# Reshaping a minibinder for AcrR

The target is AcrR, a transcriptional regulator from Levilactobacillus brevis: MRALPNFQQVDLIGLMTRYFELAQREADNQLLLVKNGKIRVLMATFQQVYRRLLAESRILAKAPLTVEDYYIEFFARAVINLSVTWLERGMPESPRLMGQKASRFLLRT

The starting binder is an 86-residue miniprotein: SERKERRERLKLEFLEENPPALQRAVEPGVIFIIERRPLSRLQIAVLIAVLIQEALAKLFDDFDDEFDDEDGDGGRRRRRRRRLRR

Predicted starting complex, target first:
């Protein structure tokens, strides 16, 4: 049971870099999921965790759920799809460069 | 190879047979962090994604260790790692 990522680096670029580092480390397993139509488990888990967080966190509970559900789903799908594309291309960019690119793309919306 | 294909098949079956395992591995970490730091909704979304990747990596590491143990290479050749998770 590995503990949390280093939460002293809870900025967007740091988090996205960590995401791509993990995807690179687990590339064979990630691509196995993609090939067998199981990438949706990642999205479903994301939605379940986020919805649980809304139910228990006072910070998130006041927003209109319909609008925020669309935003969260959009971001989650974007992140997952970006990593899949990168993996399928053979990971030509470093995880850090991908984290920087992903952060810029996500902030534009 | 036949061993690789069996490992992959069983790995997929393992994931399908444990649907809430990934959720349970992720939730405590997210809650711990958001209770201690003000994060934007985008930061929270990315944090959840990161922790899902961490949990998935852990689950597959545990599976691979169990697979290697059950496939006849069991502990004998490995002779160091007894317990793979806690």
């Amino acid at each position: 049971m590995r503990a949390l990522p280093n939460f002293q680096q809870v900025d967007l670029i740091g988090l996205m870099t960590r995401y791509f580092e993990l995807a690179q480390r687990e590339a064979d397993n990630q691509l196995l999921l993609v090939k067998n139509g199981k990438i949706r488990v990642l999205m479903a888990t994301f939605q379940q965790v986020y919805r649980r967080l809304l139910a228990e966190s006072r910070i998130l509970a006041k927003a209109p759920l319909t609008v925020e559900d669309y935003y969260i789903e959009f971001f989650a799908r974007a992140v997952i799809n970006l990593s899949v594309t990168w993996l399928e291309r053979g990971m030509p960019e470093s995880p850090r460069l991908m984290g920087q690119k992903a952060s810029r793309f996500l902030l534009r919306t | 190879s036949e061993r690789k294909e069996r490992r992959e098949r069983l790995k997929l079956e393992f994931l399908e047979e444990n649907p809430p395992a990934l959720q349970r591995a992720v939730e405590p970490g997210v809650i711990f962090i958001i209770e201690r730091r003000p994060l934007s909704r985008l930061q929270i979304a990315v944090l959840i994604a990161v922790l899902i990747q961490e949990a998935l990596a852990k689950l597959f590491d545990d599976f691979d260790d169990e697979f290697d143990d059950e496939d006849g290479d069991g502990g004998r050749r490995r002779r160091r790692r007894r317990r793979l998770r806690r």

The site is mostly helical and largely nonpolar. The binder's first helix runs past target L32, K38, T45, V49 and L53, a connecting loop reaches target F7 and V10, and the second helix lies against target L15, Y19, F46 and F75. All structures and binding changes here are computed predictions, not observations.

## Round 1

After K58E, how well is this binder predicted to bind? Probably about as well as before. Binder K58 has no lasting partner, whereas glutamate forms a salt bridge with target R2. The added charge pair brings no evident benefit, and the starting design remains the running best.

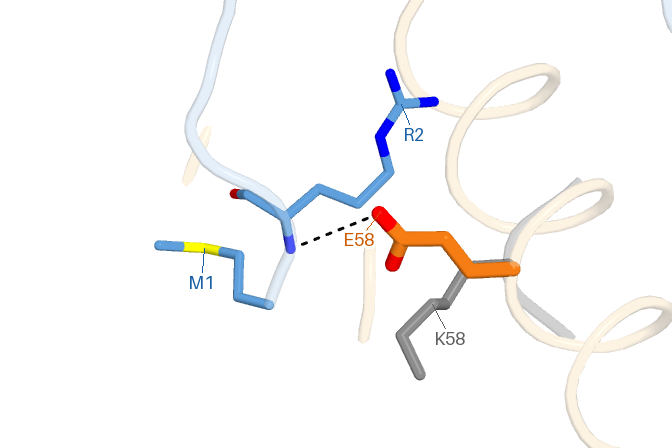
K58E beside target M1 and R2, with the old side chain gray, the new one orange and target residues blue. In every panel, a dashed line is a polar contact in that particular model; a bond that most other predictions lack is treated as absent in the text.

## Round 2

Does the I34F+V46M+I52Y variant bind less well than the running best? Yes, less well, by prediction. Binder position 34 loses target L53, although M46 adds target Y19 and F75, and Y52 hydrogen-bonds to the backbone of target L42. Three larger side chains may crowd the interface, but none can be blamed individually.

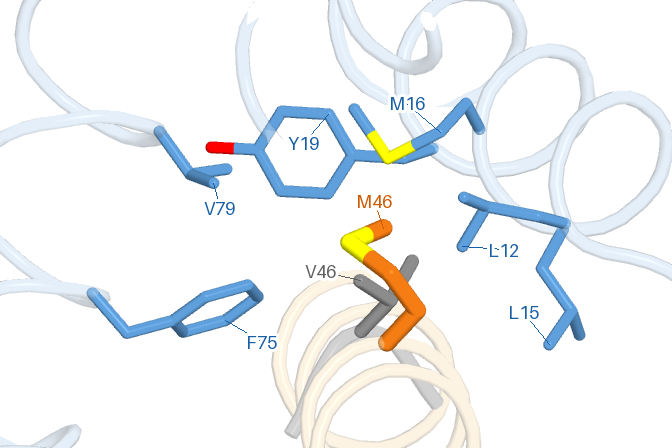
V46M among target L12, L15, M16, Y19 and F75.

## Round 3

After I33L, does the binder bind more or less avidly? Apparently neither; predicted binding looks unchanged. Leucine gives up the isoleucine's contact with target F7, while the binder's second helix gains packing against target L42 and F75, perhaps in compensation. The binder keeps I33.

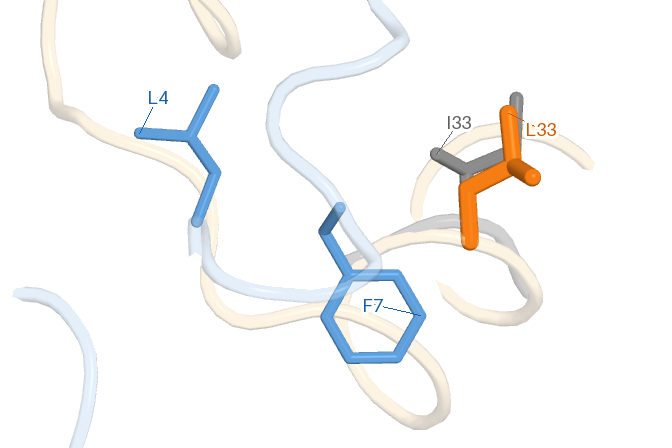
I33L near target L4 and F7.

## Round 4

Should L12M be considered a downgrade from the running best? No, the prediction is essentially a lateral move. On the first helix, methionine retains target L32 and N36 and also reaches L33 and K38. Touching more residues is no advantage here, so leucine stays.

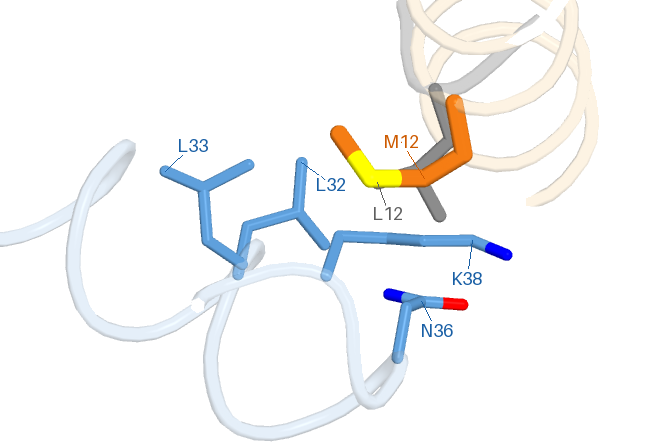
L12M with target L32, L33, N36 and K38.

## Round 5

After F32Y+R41K+I52F, how well is the binder expected to bind? Probably less well than before. Binder position 32 leaves target F7, and loop position 41 trades target L60 and a salt bridge with E68 for Y71. Binder F52 reaches further, to target Y19, L42 and I80, and the whole binder shifts. The ring may force that movement, though the three replacements cannot be separated.

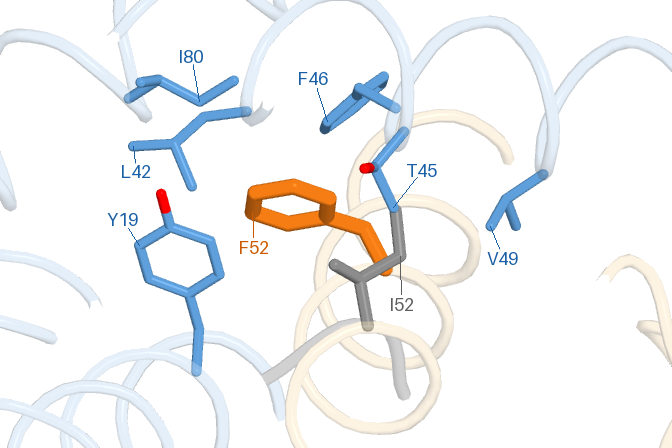
I52F among target Y19, L42, T45, F46 and I80.

## Round 6

Does the A45P variant bind less well than the running best? No, it is predicted to bind better. Near the start of the second helix, proline keeps alanine's contact with target F46 and adds F75, while binder I44 and E35 gain contacts with target P64 and K62. Proline is often tolerated in a helix's first turn, and its compact ring plausibly fits these aromatic neighbours. A45P is carried forward.

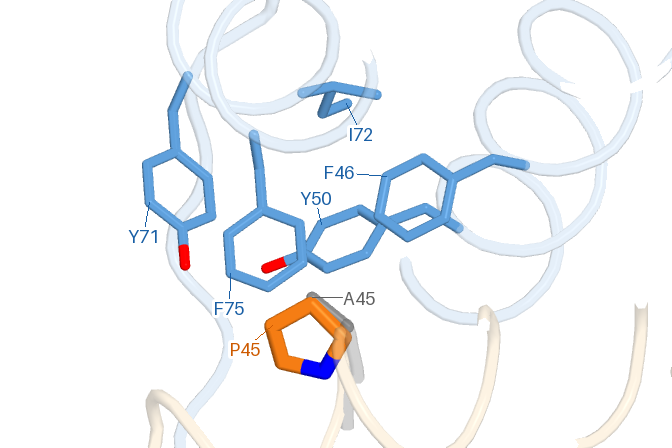
A45P facing target F46, Y50, Y71 and F75.

## Round 7

After E27L, is binding more or less avid? Apparently neither, as modelled. Binder E27 rests against target V49 and forms a salt bridge with R52; leucine instead lies along target R52 and L53. Nonpolar contact may offset the lost charge pair. The replacement is not kept.

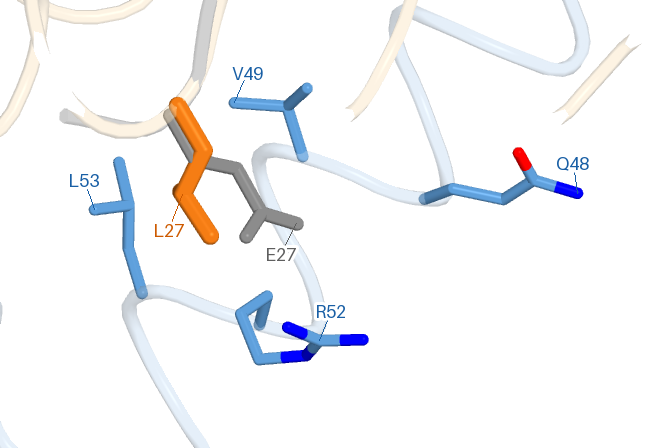
E27L beside target V49, R52 and L53.

## Round 8

Does V46A count as a downgrade? Yes, a large predicted downgrade. Binder V46, on the second helix, nestles among target L12, L15, M16 and F75. With alanine, the binder cannot be placed reliably, so its new contacts are unknown. This version of the design seems to depend on valine's packing.

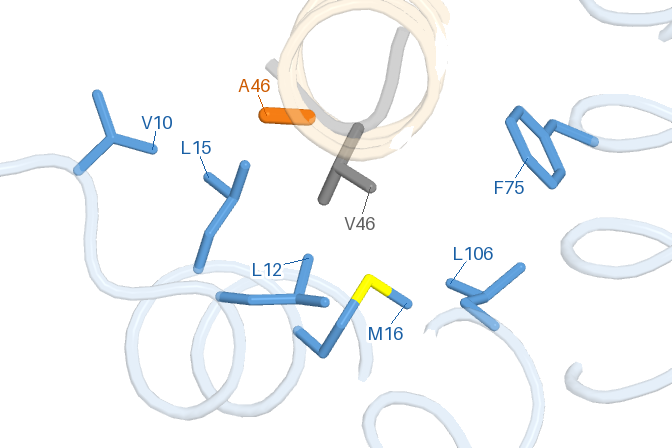
V46A with target L12, L15, M16 and F75.

## Round 9

After I34M, how well is the binder predicted to bind? Probably less well than before. Late in the first helix, methionine keeps target L53 but exchanges nonpolar I59 for charged E56. Branched isoleucine may fit that patch better in this design.

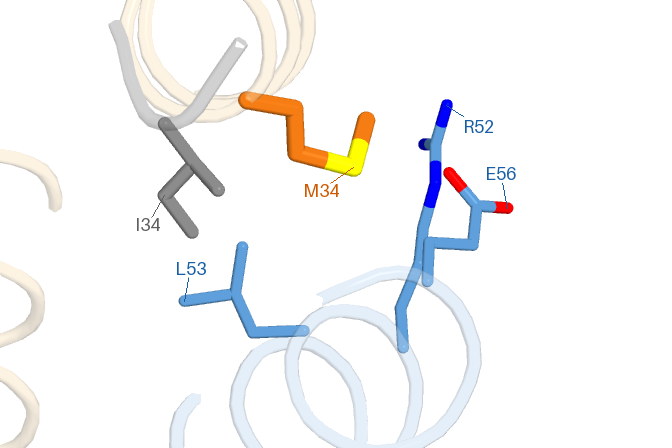
I34M near target R52, L53 and E56, with the old binder laid onto the new pose.

## Round 10

Does the Q23E variant bind less well than the running best? Yes, the computed binding is weaker. Glutamate stays against target Q48 and adds a salt bridge with R52, but binder E27 loses its packing against target V49 and R52. The two glutamates, a helical turn apart, may compete for one arginine.

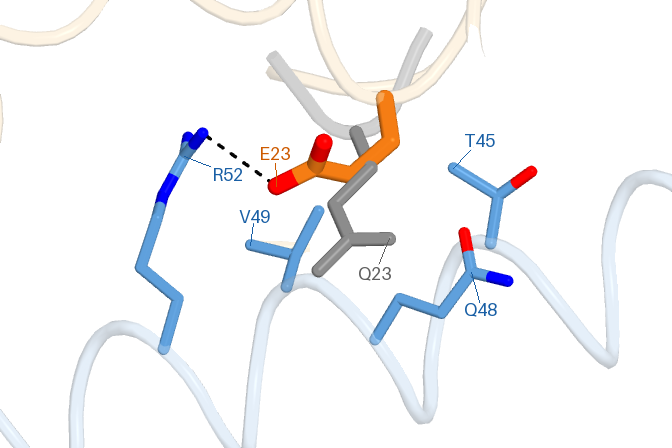
Q23E beside target Q48, V49 and R52.

## Round 11

After L15I+R36D+R41I, does the binder bind more or less avidly? Less avidly, the prediction suggests. Binder position 15 still meets target V41, and position 36 has no stable partner either way. In the loop, R41 rests on target P64, whereas isoleucine only grazes target L60 and Y71. A looser loop or the loss of two positive charges could be responsible.

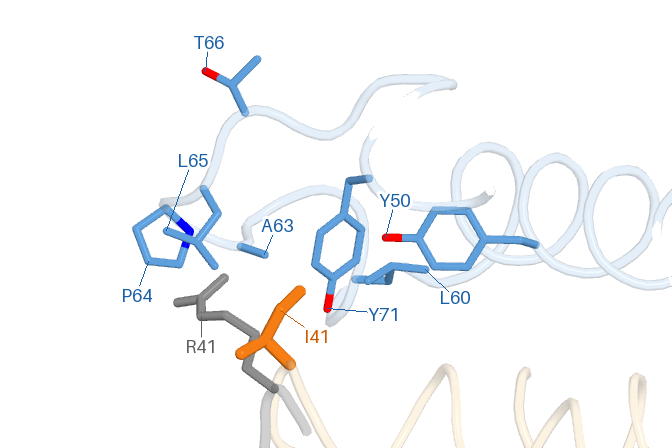
R41I near target L60, P64 and Y71.

## Round 12

Should P19V+R37Y+V46A be considered a downgrade? No, it is a predicted upgrade, and all three replacements are carried forward. Binder V19 reaches target V41, which proline does not, and Y37 settles against target F7, which arginine only brushes. Binder A46 retains just target L15.

Alone, V46A fares very poorly, so its effect evidently depends on its companions. Removing a mid-helix proline and adding an aromatic loop contact may let the binder seat differently, but their separate contributions are unknown.

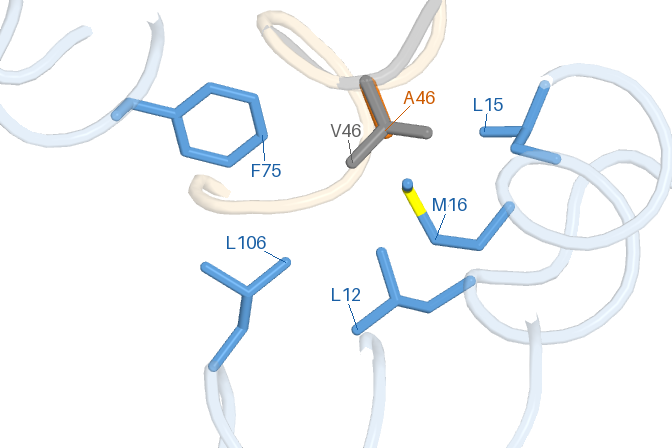
V46A amid target L12, L15, M16 and F75.

## Round 13

After V30R, how well is the binder expected to bind? Probably less well than before. Valine on the first helix touches target L53, while arginine finds no lasting partner, and binder V19 and E27 lose packing too. A long, charged side chain appears ill suited to this nonpolar spot.

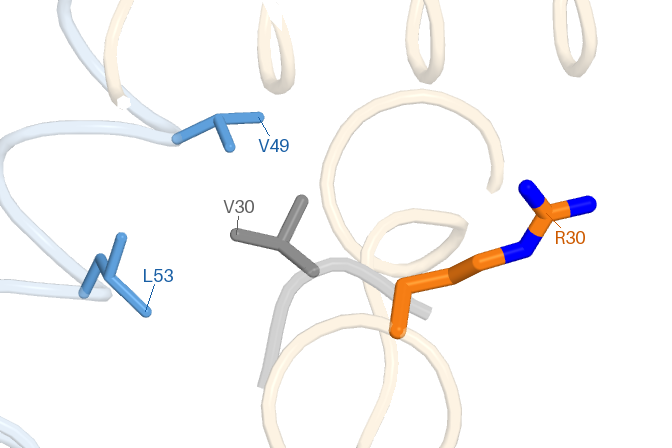
V30R opposite target V49 and L53.

## Round 14

Does the E16D+Q23E+E27L variant bind less well than the running best? No, about as well, by prediction, and it is set aside. Binder D16 preserves the salt bridge with target K38. Binder E23 swaps packing against target T45 and Q48 for a bridge to R52, and binder L27 lies against target R52 and L53. Tolerance of Q23E once E27 is gone fits the idea of competing glutamates, without proving it.

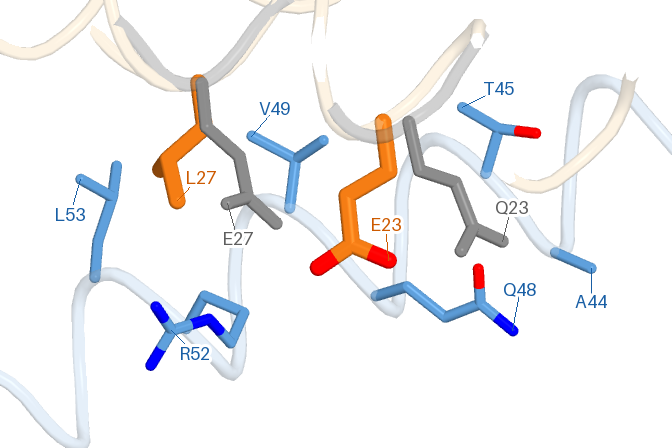
Q23E+E27L along target T45, Q48, R52 and L53.

## Round 15

After F32A, is binding more or less avid? Apparently neither; the modelled binding holds steady. Binder F32 only skims target F7, so losing the ring and that contact plausibly costs little. The running best is unchanged.

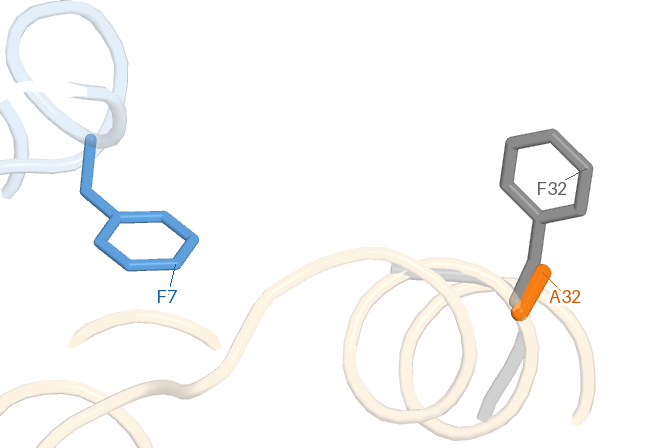
F32A near target F7.

## Round 16

Is E27L+I34M+A55K a downgrade from the running best? No, it is computed to be a lateral move, and is not adopted. Binder position 27 exchanges target V49 for L53, and position 55 remains out of steady contact. Binder M34 now holds both target L53 and I59, which may explain why the penalty of round 9 does not recur.

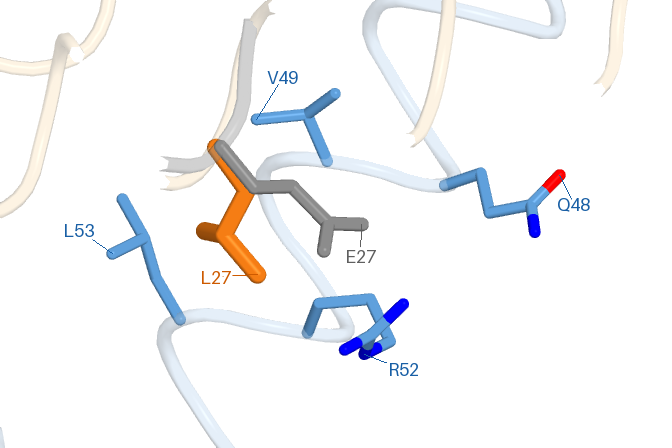
E27L against target V49, R52 and L53.

## Round 17

After E8Q+E16D+I52L, how well is the binder predicted to bind? Probably about as well as before, so none is kept. Binder Q8 still touches target L32, D16 still pairs with target K38, and L52 adds target L42 to T45 and F46. These conservative replacements largely preserve the original chemistry.

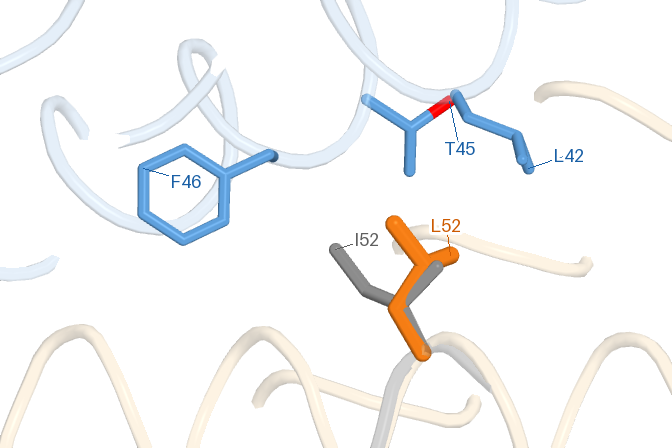
I52L with target L42, T45 and F46.

## The resulting design

The overall best carries P19V+R37Y+A45P+V46A and is predicted to bind better than the start: SERKERRERLKLEFLEENVPALQRAVEPGVIFIIERYPLSRLQIPALIAVLIQEALAKLFDDFDDEFDDEDGDGGRRRRRRRRLRR

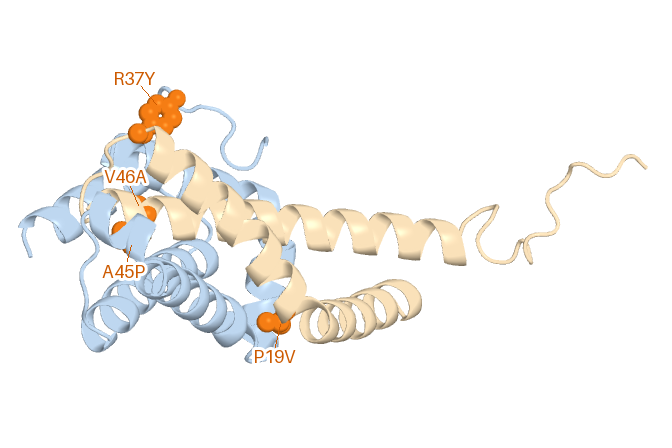
The final complex, with the target pale blue, the binder pale orange and the side chains of P19V+R37Y+A45P+V46A as orange spheres.

## What does this target want from a binder?

The predictions favor compact nonpolar side chains along both helices. On the first, binder V19, V30 and I34 cover target V41, L53 and I59. On the second, binder P45 fits target F46, Y50 and F75, and is the only replacement that helps when tried alone. Binder L42, I48, V50 and I52 extend that surface, and aromatic Y37 in the loop meets target F7. Position 46 appears to need valine unless V19 and Y37 accompany the alanine.

Polar contacts border this core: an acidic residue at binder position 16 pairs with target K38, binder E54 with target R18, and binder R41 hydrogen-bonds to the backbone of target L65. Binder positions 12, 27, 32 and 33 each tolerate the single replacement tried.

The predictions discourage arginine at binder position 30, glutamates at both 23 and 27, and changes at 34 that give up target L53 or I59. Combinations that put an aromatic ring at binder position 52 or remove R41 also fare worse, although the blame there is shared.